# Substitutions in a Minibinder Against a Mycobacteriales Protein

The target was a sigma 54 modulation/S30EA ribosomal C-terminal domain-containing protein from Mycobacteriales.

Target sequence: MATAPLARPNPPAVDHTGRAVFIRRKPVVLRRATPLQAVAVMDAMDYDAHLFTDAETGEDAMVYRAGPSGLRLSRQRQVYPPGWAWSPRASGPPAPLTVNSRATPALTESSAVFRAREHAFHLLFYTEVATGRGNLLYPRYDGNLGIIAAAQRV

Starting binder: MNEEIQKVKKEALEVIEEFKKVLVKEKALDQEDKENLEDYINWIKKNDDFEKLVKAVQGLLSEYKGSKVYKKIKPYIDRMLELAEELEKLVKKQ

This is the structural model for those sequences.
Amino acid sequence: MATAPLARPNPPAVDHTGRAVFIRRKPVVLRRATPLQAVAVMDAMDYDAHLFTDAETGEDAMVYRAGPSGLRLSRQRQVYPPGWAWSPRASGPPAPLTVNSRATPALTESSAVFRAREHAFHLLFYTEVATGRGNLLYPRYDGNLGIIAAAQRV
Amino acid sequence: MNEEIQKVKKEALEVIEEFKKVLVKEKALDQEDKENLEDYINWIKKNDDFEKLVKAVQGLLSEYKGSKVYKKIKPYIDRMLELAEELEKLVKKQ
Repeated sequence: MATAPLARPNPPAVDHTGRAVFIRRKPVVLRRATPLQAVAVMDAMDYDAHLFTDAETGEDAMVYRAGPSGLRLSRQRQVYPPGWAWSPRASGPPAPLTVNSRATPALTESSAVFRAREHAFHLLFYTEVATGRGNLLYPRYDGNLGIIAAAQRV
Repeated sequence: MNEEIQKVKKEALEVIEEFKKVLVKEKALDQEDKENLEDYINWIKKNDDFEKLVKAVQGLLSEYKGSKVYKKIKPYIDRMLELAEELEKLVKKQ
């Protein structure tokens, strides 16, 4: 047997009401893509967010629906000048894509969970301090938390 | 020459602050929008590289084009672009 049981929870975290909350981690080998290719995947799959490795910068990144254009990009490193939304494009009309200027927060898993529970939580893209890779913490429909964690190919 | 650049930069900053006030009034900013806009404003205050300012204003226009607040903010974005282009020309004359 090469794998652990899928249903085994990690030690429970506790929400603001004292109720146990389980964390399900999913290691994922991220696809390498440009931000616009990642938007196309997000649109095709009807995702609210899509985590990928940015082919233009080599860092992990996330595209998601937000902001005045309806499309936003977060990358691990700071973007300078701030608010600059530009990427080389293949032919075709430009898609409005805004880019967050600030680096993603560098957090441990426990710090990310704590931060998410203190605010009106939707999605948290962070750099995992142990790996230097991008992770996405999200609420599951069952009330527990999920983490998509960038991983090496197995 | 330097006085002219500072006068135009001062006007650009005033226009950007009014633009921000409109967005706040219209509740058009989430937290990440606020952070991005503050970083824009701080960058403009610190920098005399106005070629990059033109690109930043064009990016800002792109971010808000098609939004429901666009009609209300377009005069500010247009004015910011005019001022950014004027600043770029003034700096290149030096």

All structures and outcomes were computed rather than measured, with each effect judged by comparing predicted interfaces.

## 1. p.Lys52Arg/p.Gln58Lys

Once p.Lys52Arg/p.Gln58Lys was made, the binder was predicted to grip the target far more loosely than its parent, the starting design. In binder helix 3, Lys52 had only grazed target Trp84, and Gln58 had made no lasting contact. The variant could not be placed reliably on the target, a result these sparse contacts did not explain. Both substitutions were discarded.

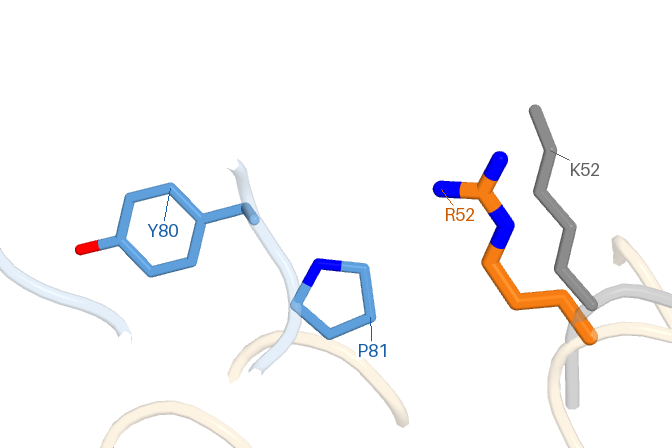
The p.Lys52Arg site is shown with the old side chain in gray, the new one in orange, and target Tyr80 and Pro81 in blue. Only one of the repeated predictions is pictured each time, with dashes for its possible hydrogen bonds; a bond that most other predictions lack is treated as absent in the text.

## 2. p.Asp30Thr/p.Glu63Lys

The modelled complex bearing p.Asp30Thr/p.Glu63Lys was much looser than that of the parent, which was retained. Asp30, in a binder loop, had formed a salt bridge with target Arg72, while Glu63 in helix 3 had rested against target Thr98. No dependable binding arrangement emerged. Removing two acids and adding a base may have been unfavorable near the target's positively charged arginine.

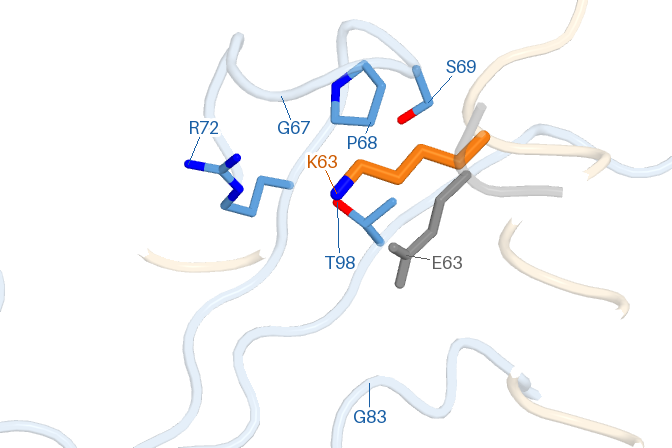
The p.Glu63Lys site is overlaid on the parent's pose beside target Pro68, Arg72 and Thr98.

## 3. p.Ala12Leu/p.Phe19Met/p.Lys52Arg

Computationally, the binder carrying p.Ala12Leu/p.Phe19Met/p.Lys52Arg bound more favorably than the parent and replaced it. Positions 12 and 19 in helix 1 made no persistent target contact before or after, and position 52 merely traded a glancing contact with target Trp84 for one with Pro81. The contacts therefore did not explain the gain, although altered packing within the binder may have contributed.

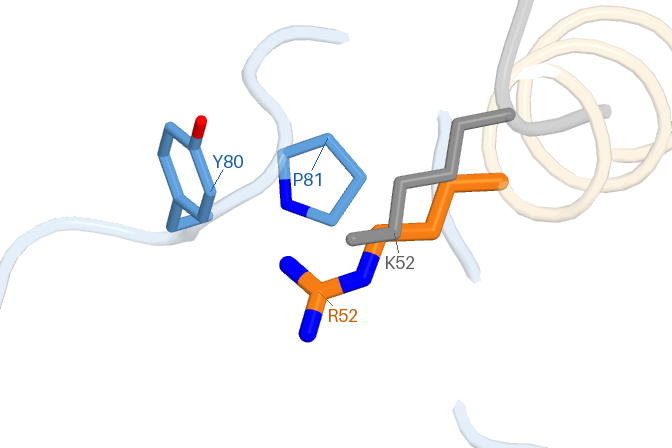
The p.Lys52Arg substitution is shown near target Tyr80 and Pro81.

## 4. p.Glu32Asn/p.Arg52Phe

The next pair was p.Glu32Asn/p.Arg52Phe. It hurt predicted binding and was dropped. Glu32 in binder helix 2 had formed a hydrogen bond to target Tyr64 and a salt bridge to target Arg72. Neutral Asn32 hydrogen-bonded to that arginine and lay against target Asn100, but could not pair charges. Phe52 in helix 3 reached target Pro88. The lost salt bridge plausibly outweighed the new contacts, though neither substitution was tested alone.

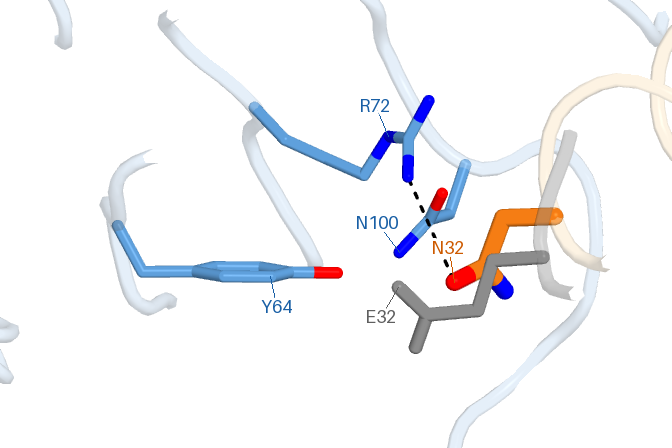
The p.Glu32Asn substitution is shown with target Tyr64, Arg72 and Asn100.

## 5. p.Glu32Gln/p.Ser62Trp

Introduced into the parent, p.Glu32Gln/p.Ser62Trp was a major setback for predicted binding and was rejected. No credible placement was found. Glutamine kept roughly the shape of binder Glu32 but lacked the charge that paired with target Arg72. In helix 3, Ser62 had fitted against target Pro94, where a bulky indole may have had too little room.

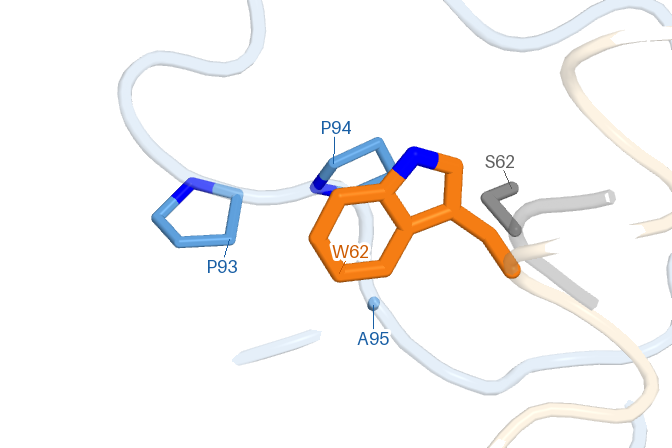
The p.Ser62Trp site is superimposed on the parent's pose near target Pro93, Pro94 and Ala95.

## 6. p.Asp39Asn/p.Gly59Gln

For the p.Asp39Asn/p.Gly59Gln variant, computed binding was far worse, so the parent stayed. Asp39 in helix 2 had contacted target Pro82, hydrogen-bonded to Ser101 and formed a salt bridge with Arg102. Asn39 kept only the hydrogen bond, and binder Glu35 and Glu38 also lost interactions with that arginine. Gln59 in helix 3 newly met target Trp86 and bonded to the backbone of Ala95 and Leu97, apparently too little to offset the disrupted acidic cluster.

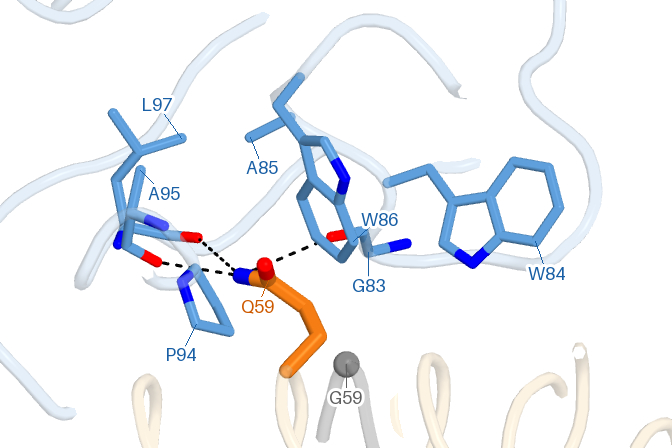
The p.Gly59Gln substitution is shown with target Trp86, Ala95, Leu97 and neighboring residues.

## 7. p.Leu60Ala/p.Ser67Glu

With p.Leu60Ala/p.Ser67Glu in place, the binder was expected to hold the target much more loosely, and the pair was discarded. Ala60 in helix 3 touched target Trp84, which leucine had not steadily done. In the following loop, Glu67 lost the contact that serine had made with target Pro68. Poorer internal packing or a badly placed charge could have been responsible.

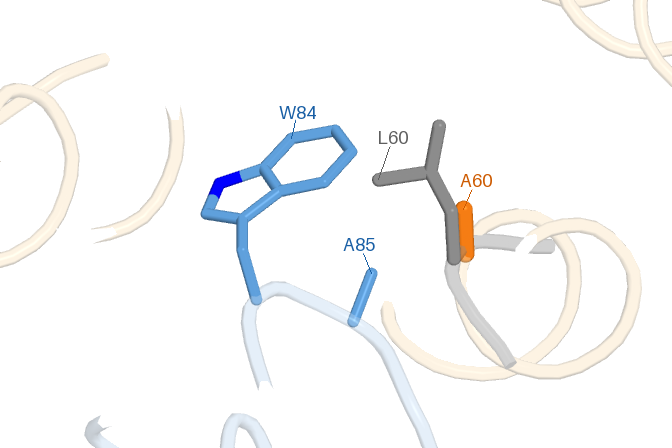
The p.Leu60Ala substitution is shown beside target Trp84 and Ala85.

## 8. p.Ala56Asp/p.Leu60Ala/p.Tyr64Trp

The complex bearing p.Ala56Asp/p.Leu60Ala/p.Tyr64Trp was predicted to be about as tight as that of the parent, which was kept. Along binder helix 3, Asp56 brushed target Pro82, Gly83 and Trp86, Ala60 again met target Trp84, and Trp64 preserved an aromatic contact with target Pro68. Tolerance of Ala60 here cast suspicion on Glu67 in variant 7, although the accompanying substitutions might have masked a cost.

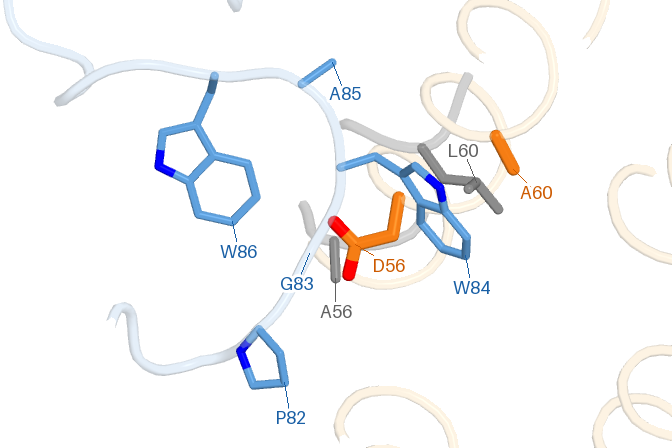
The p.Ala56Asp/p.Leu60Ala sites are shown along target Pro82 to Trp86.

## 9. p.Glu32Leu/p.Ser67His/p.Lys68Arg

In the computation, the p.Glu32Leu/p.Ser67His/p.Lys68Arg binder bound far less favorably than the parent and was set aside. Leu32 still lay against target Arg72 but could form neither the salt bridge nor the hydrogen bond to target Tyr64. Nearby, binder Asn36 exchanged its bond to target Asn100 for one to the Val99 backbone. In the binder loop, His67 maintained contact with target Pro68, while Arg68 had no steady partner. Hydrophobic contact seemed a poor replacement for the polar interactions of Glu32.

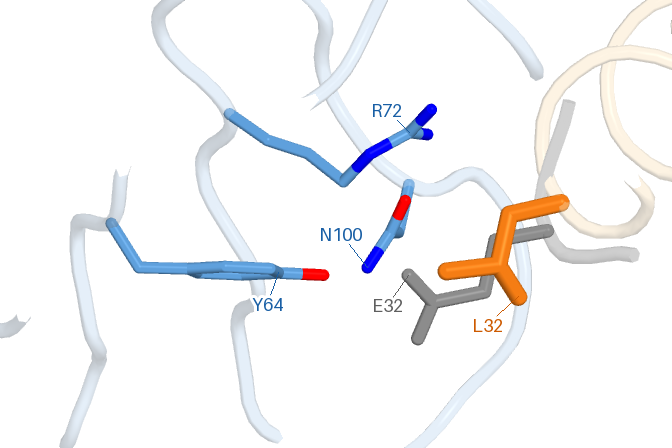
The p.Glu32Leu substitution is shown among target Tyr64, Arg72 and Asn100.

## 10. p.Lys55Glu/p.Gly59Phe/p.Glu63Ser

Next came p.Lys55Glu/p.Gly59Phe/p.Glu63Ser. It left predicted binding essentially unchanged and was not adopted. In helix 3, Phe59 reached target Ala85, whereas position 55 lost its faint contact with target Trp84. Position 63 gave up packing against target Thr98 and formed a hydrogen bond between its own backbone and that of target Ser69. Gains and losses may have cancelled.

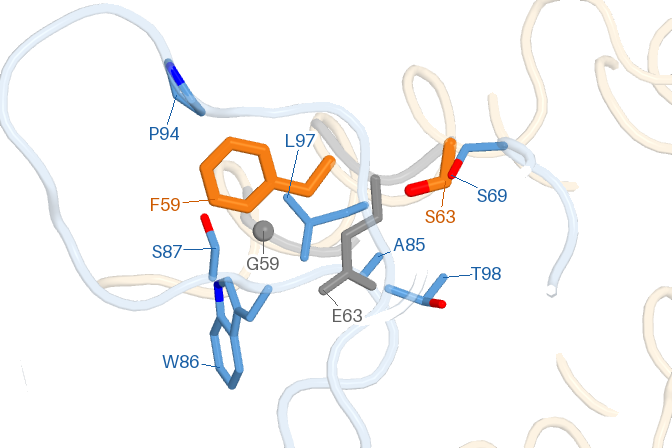
The p.Gly59Phe/p.Glu63Ser sites are shown with target residues including Ser69, Ala85 and Thr98.

## 11. p.Glu35Arg/p.Leu60Val/p.Tyr64Lys

Introducing p.Glu35Arg/p.Leu60Val/p.Tyr64Lys was a severe setback for modelled binding, and the parent stood. The variant had no reliable docked position. Glu35 in helix 2 had paired with target Arg102, so reversing its charge probably introduced repulsion. Lys64 also removed the binder ring that had rested on target Pro68, while Leu60 had had no steady target contact to lose.

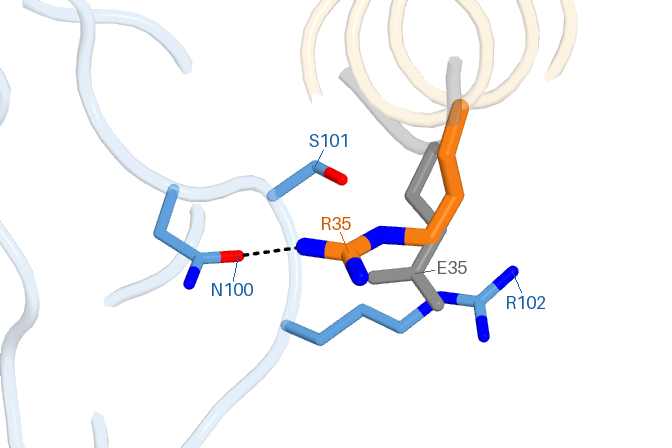
The p.Glu35Arg substitution is shown near target Asn100, Ser101 and Arg102.

## 12. p.Asn36Gln/p.Ser62Thr

For p.Asn36Gln/p.Ser62Thr, the interface was predicted to bind far worse, and neither change was kept. Asn36 in helix 2 had hydrogen-bonded to target Asn100 and Ser101. Glutamine, one methylene longer, still touched Asn100 but kept only the bond to the Ser101 backbone. Binder position 62 shifted its contact from target Pro94 to Pro96. The result suggested that the polar network required a precise side-chain length, though Thr62 may have shared the blame.

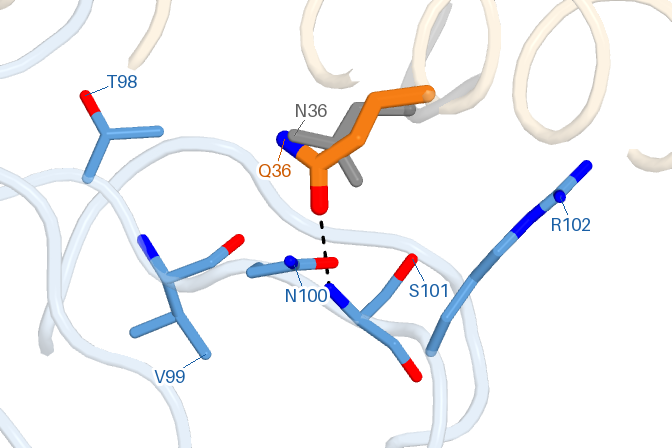
The p.Asn36Gln substitution is shown along target Thr98 to Arg102.

## 13. p.Gly59Phe/p.Leu61Ala

Once p.Gly59Phe/p.Leu61Ala was made, the binder was predicted to grip more tightly, and it became the parent. Where glycine had offered no side chain, Phe59 in helix 3 settled against target Trp84 and Pro96, whose rings suit an aromatic partner. Position 61 made no lasting target contact in either form. Burial of nonpolar surface probably outweighed losses elsewhere, including the hydrogen bond from binder Trp43 to target Tyr80. Phe59 had packed differently in variant 10, so its value may have depended on its neighbors.

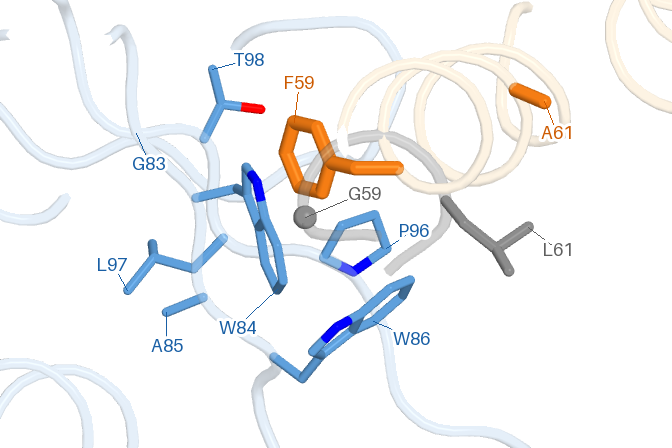
The p.Gly59Phe/p.Leu61Ala sites are shown with target Gly83 to Trp86 and Pro96 to Thr98.

## 14. p.Glu32Ser/p.Phe59Tyr/p.Ser67Tyr

The predicted complex with p.Glu32Ser/p.Phe59Tyr/p.Ser67Tyr was far looser than that of the new parent, and the variant was dropped. Its orientation on the target was uncertain. Ser32 removed a charged partner of target Arg72, Tyr59 added a hydroxyl to the ring that had met target Trp84 and Pro96, and Tyr67 added bulk near target Pro68. Any of these could have contributed.

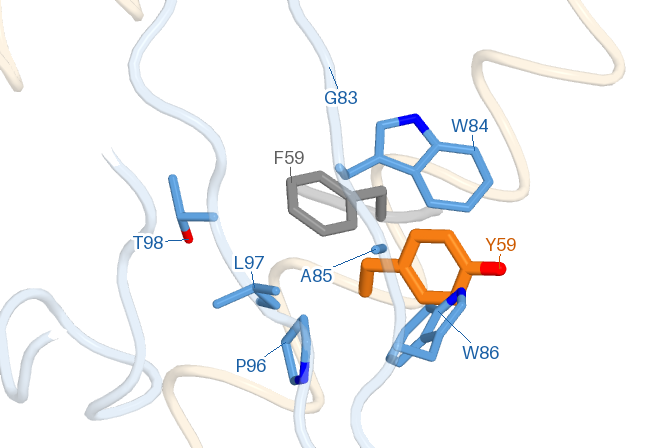
The p.Phe59Tyr site is overlaid on the parent's pose near target Trp84, Trp86 and Pro96.

## 15. p.Asp33Leu/p.Trp43Val

Computationally, the binder carrying p.Asp33Leu/p.Trp43Val bound much less favorably and was rejected. In helix 2, Asp33 had formed a salt bridge with target Arg72, and Trp43 had spread across target Tyr80, Pro81 and Pro82. Leucine lacked the charge and valine the broad ring, so two anchors were probably weakened together, consistent with the absence of a well-defined complex.

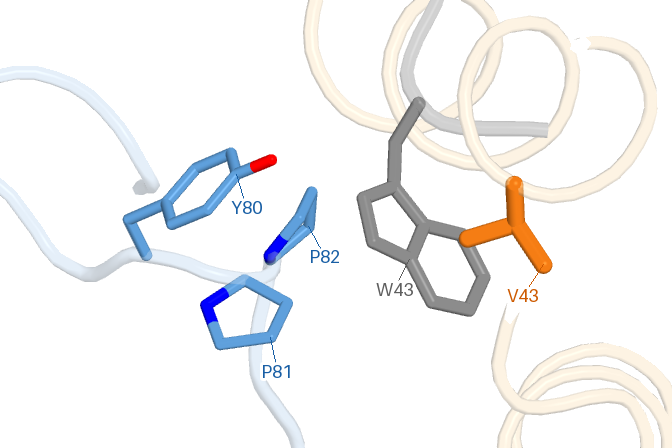
The p.Trp43Val site is superimposed on the parent's pose beside target Tyr80, Pro81 and Pro82.

## 16. p.Phe59Leu/p.Tyr64Thr

The following variant carried p.Phe59Leu/p.Tyr64Thr. The pair greatly hurt predicted binding and was discarded. With two aromatic rings gone from helix 3, the binder shifted: Leu59 only skimmed target Ala85 and Ser87, and position 64 moved from target Pro68 to Trp84. Binder Glu38 and Asp39 lost their bonds to target Arg102 and Ser101, respectively. One or both rings may thus have helped keep helix 2 aligned as well.

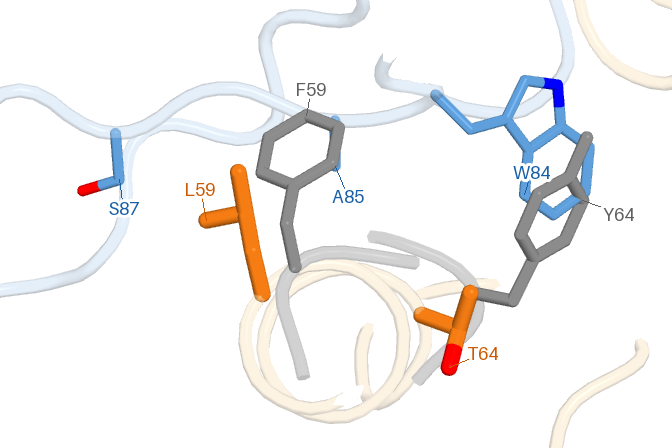
The p.Phe59Leu/p.Tyr64Thr sites are shown with target Trp84, Ala85 and Ser87, with the parent overlaid on the variant's pose.

## 17. p.Glu38Ser/p.Ser67His

Introduced into the parent, p.Glu38Ser/p.Ser67His was a setback for computed binding and was not retained. Ser38 in helix 2 lost the salt bridge to target Arg102, while His67 in the loop made fuller contact with target Pro68 than serine had. The added packing apparently did not repay the lost charge pair.

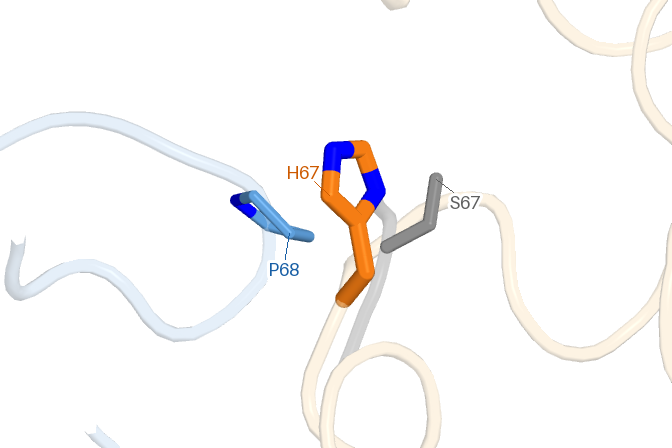
The p.Ser67His substitution is shown beside target Pro68.

## 18. p.Lys55Glu/p.Ala56Ile

For the p.Lys55Glu/p.Ala56Ile variant, predicted binding was far better, and both substitutions were kept. Neither helix 3 position had steadily touched the target in the parent, but both now pressed against target Trp84. Binder Arg52 joined them and hydrogen-bonded to the backbone of target Pro82, while Phe59 gained contact with target Leu97. Fuller enclosure of the indole probably drove the gain. Glu55 had also appeared in the neutral variant 10, but no variant separated its effect from that of Ile56.

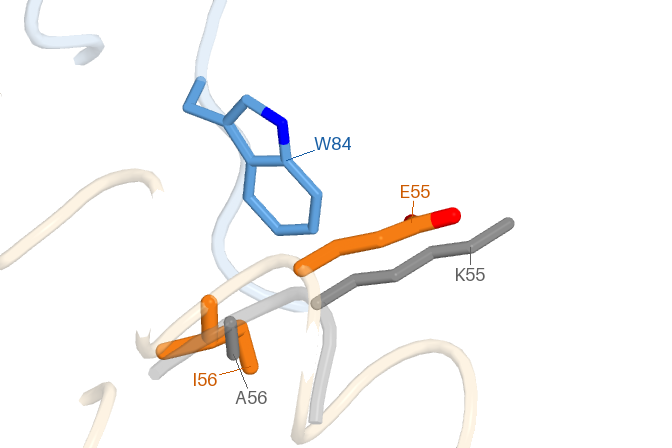
The p.Lys55Glu/p.Ala56Ile sites are shown with target Trp84.

## The resulting design and the target's preferences

Variant 18 was the best design, with predicted binding far better than at the start. It carried p.Ala12Leu/p.Phe19Met/p.Lys52Arg/p.Lys55Glu/p.Ala56Ile/p.Gly59Phe/p.Leu61Ala, and its interface was modelled with confidence.

Final binder: MNEEIQKVKKELLEVIEEMKKVLVKEKALDQEDKENLEDYINWIKKNDDFERLVEIVQFLASEYKGSKVYKKIKPYIDRMLELAEELEKLVKKQ

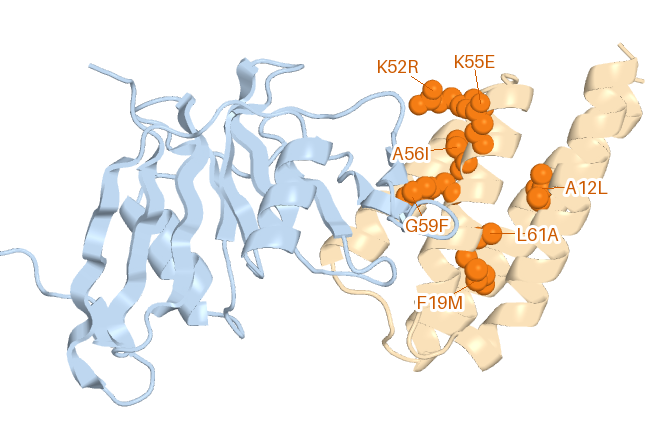
The final complex is shown with the target in pale blue, the binder in pale orange and the side chains that differ from the start as orange spheres.

Because substitutions always came in groups, the preferences at single positions remained inferences. The predictions favored two acidic clusters on the binder: Asp30, Glu32 and Asp33 around target Arg72, and Glu35, Glu38 and Asp39 around target Arg102. Between them, the short amide of Asn36 suited target Asn100 and Ser101.

They also favored broad coverage of the target's rings. Binder Tyr40 and Trp43 supplied aromatic surface for the target loop around Pro82, as binder Tyr64 did for target Pro68. Phe59 spanned target Trp84, Trp86 and Pro96 to Thr98, while nonpolar Ile56 and the long side chains of Arg52 and Glu55 gathered around target Trp84.

The changes to avoid, by these predictions, were neutralizing or reversing the binder's clustered acids, lengthening Asn36, shrinking the aromatics at positions 43, 59 and 64, and enlarging Ser62 or Ser67.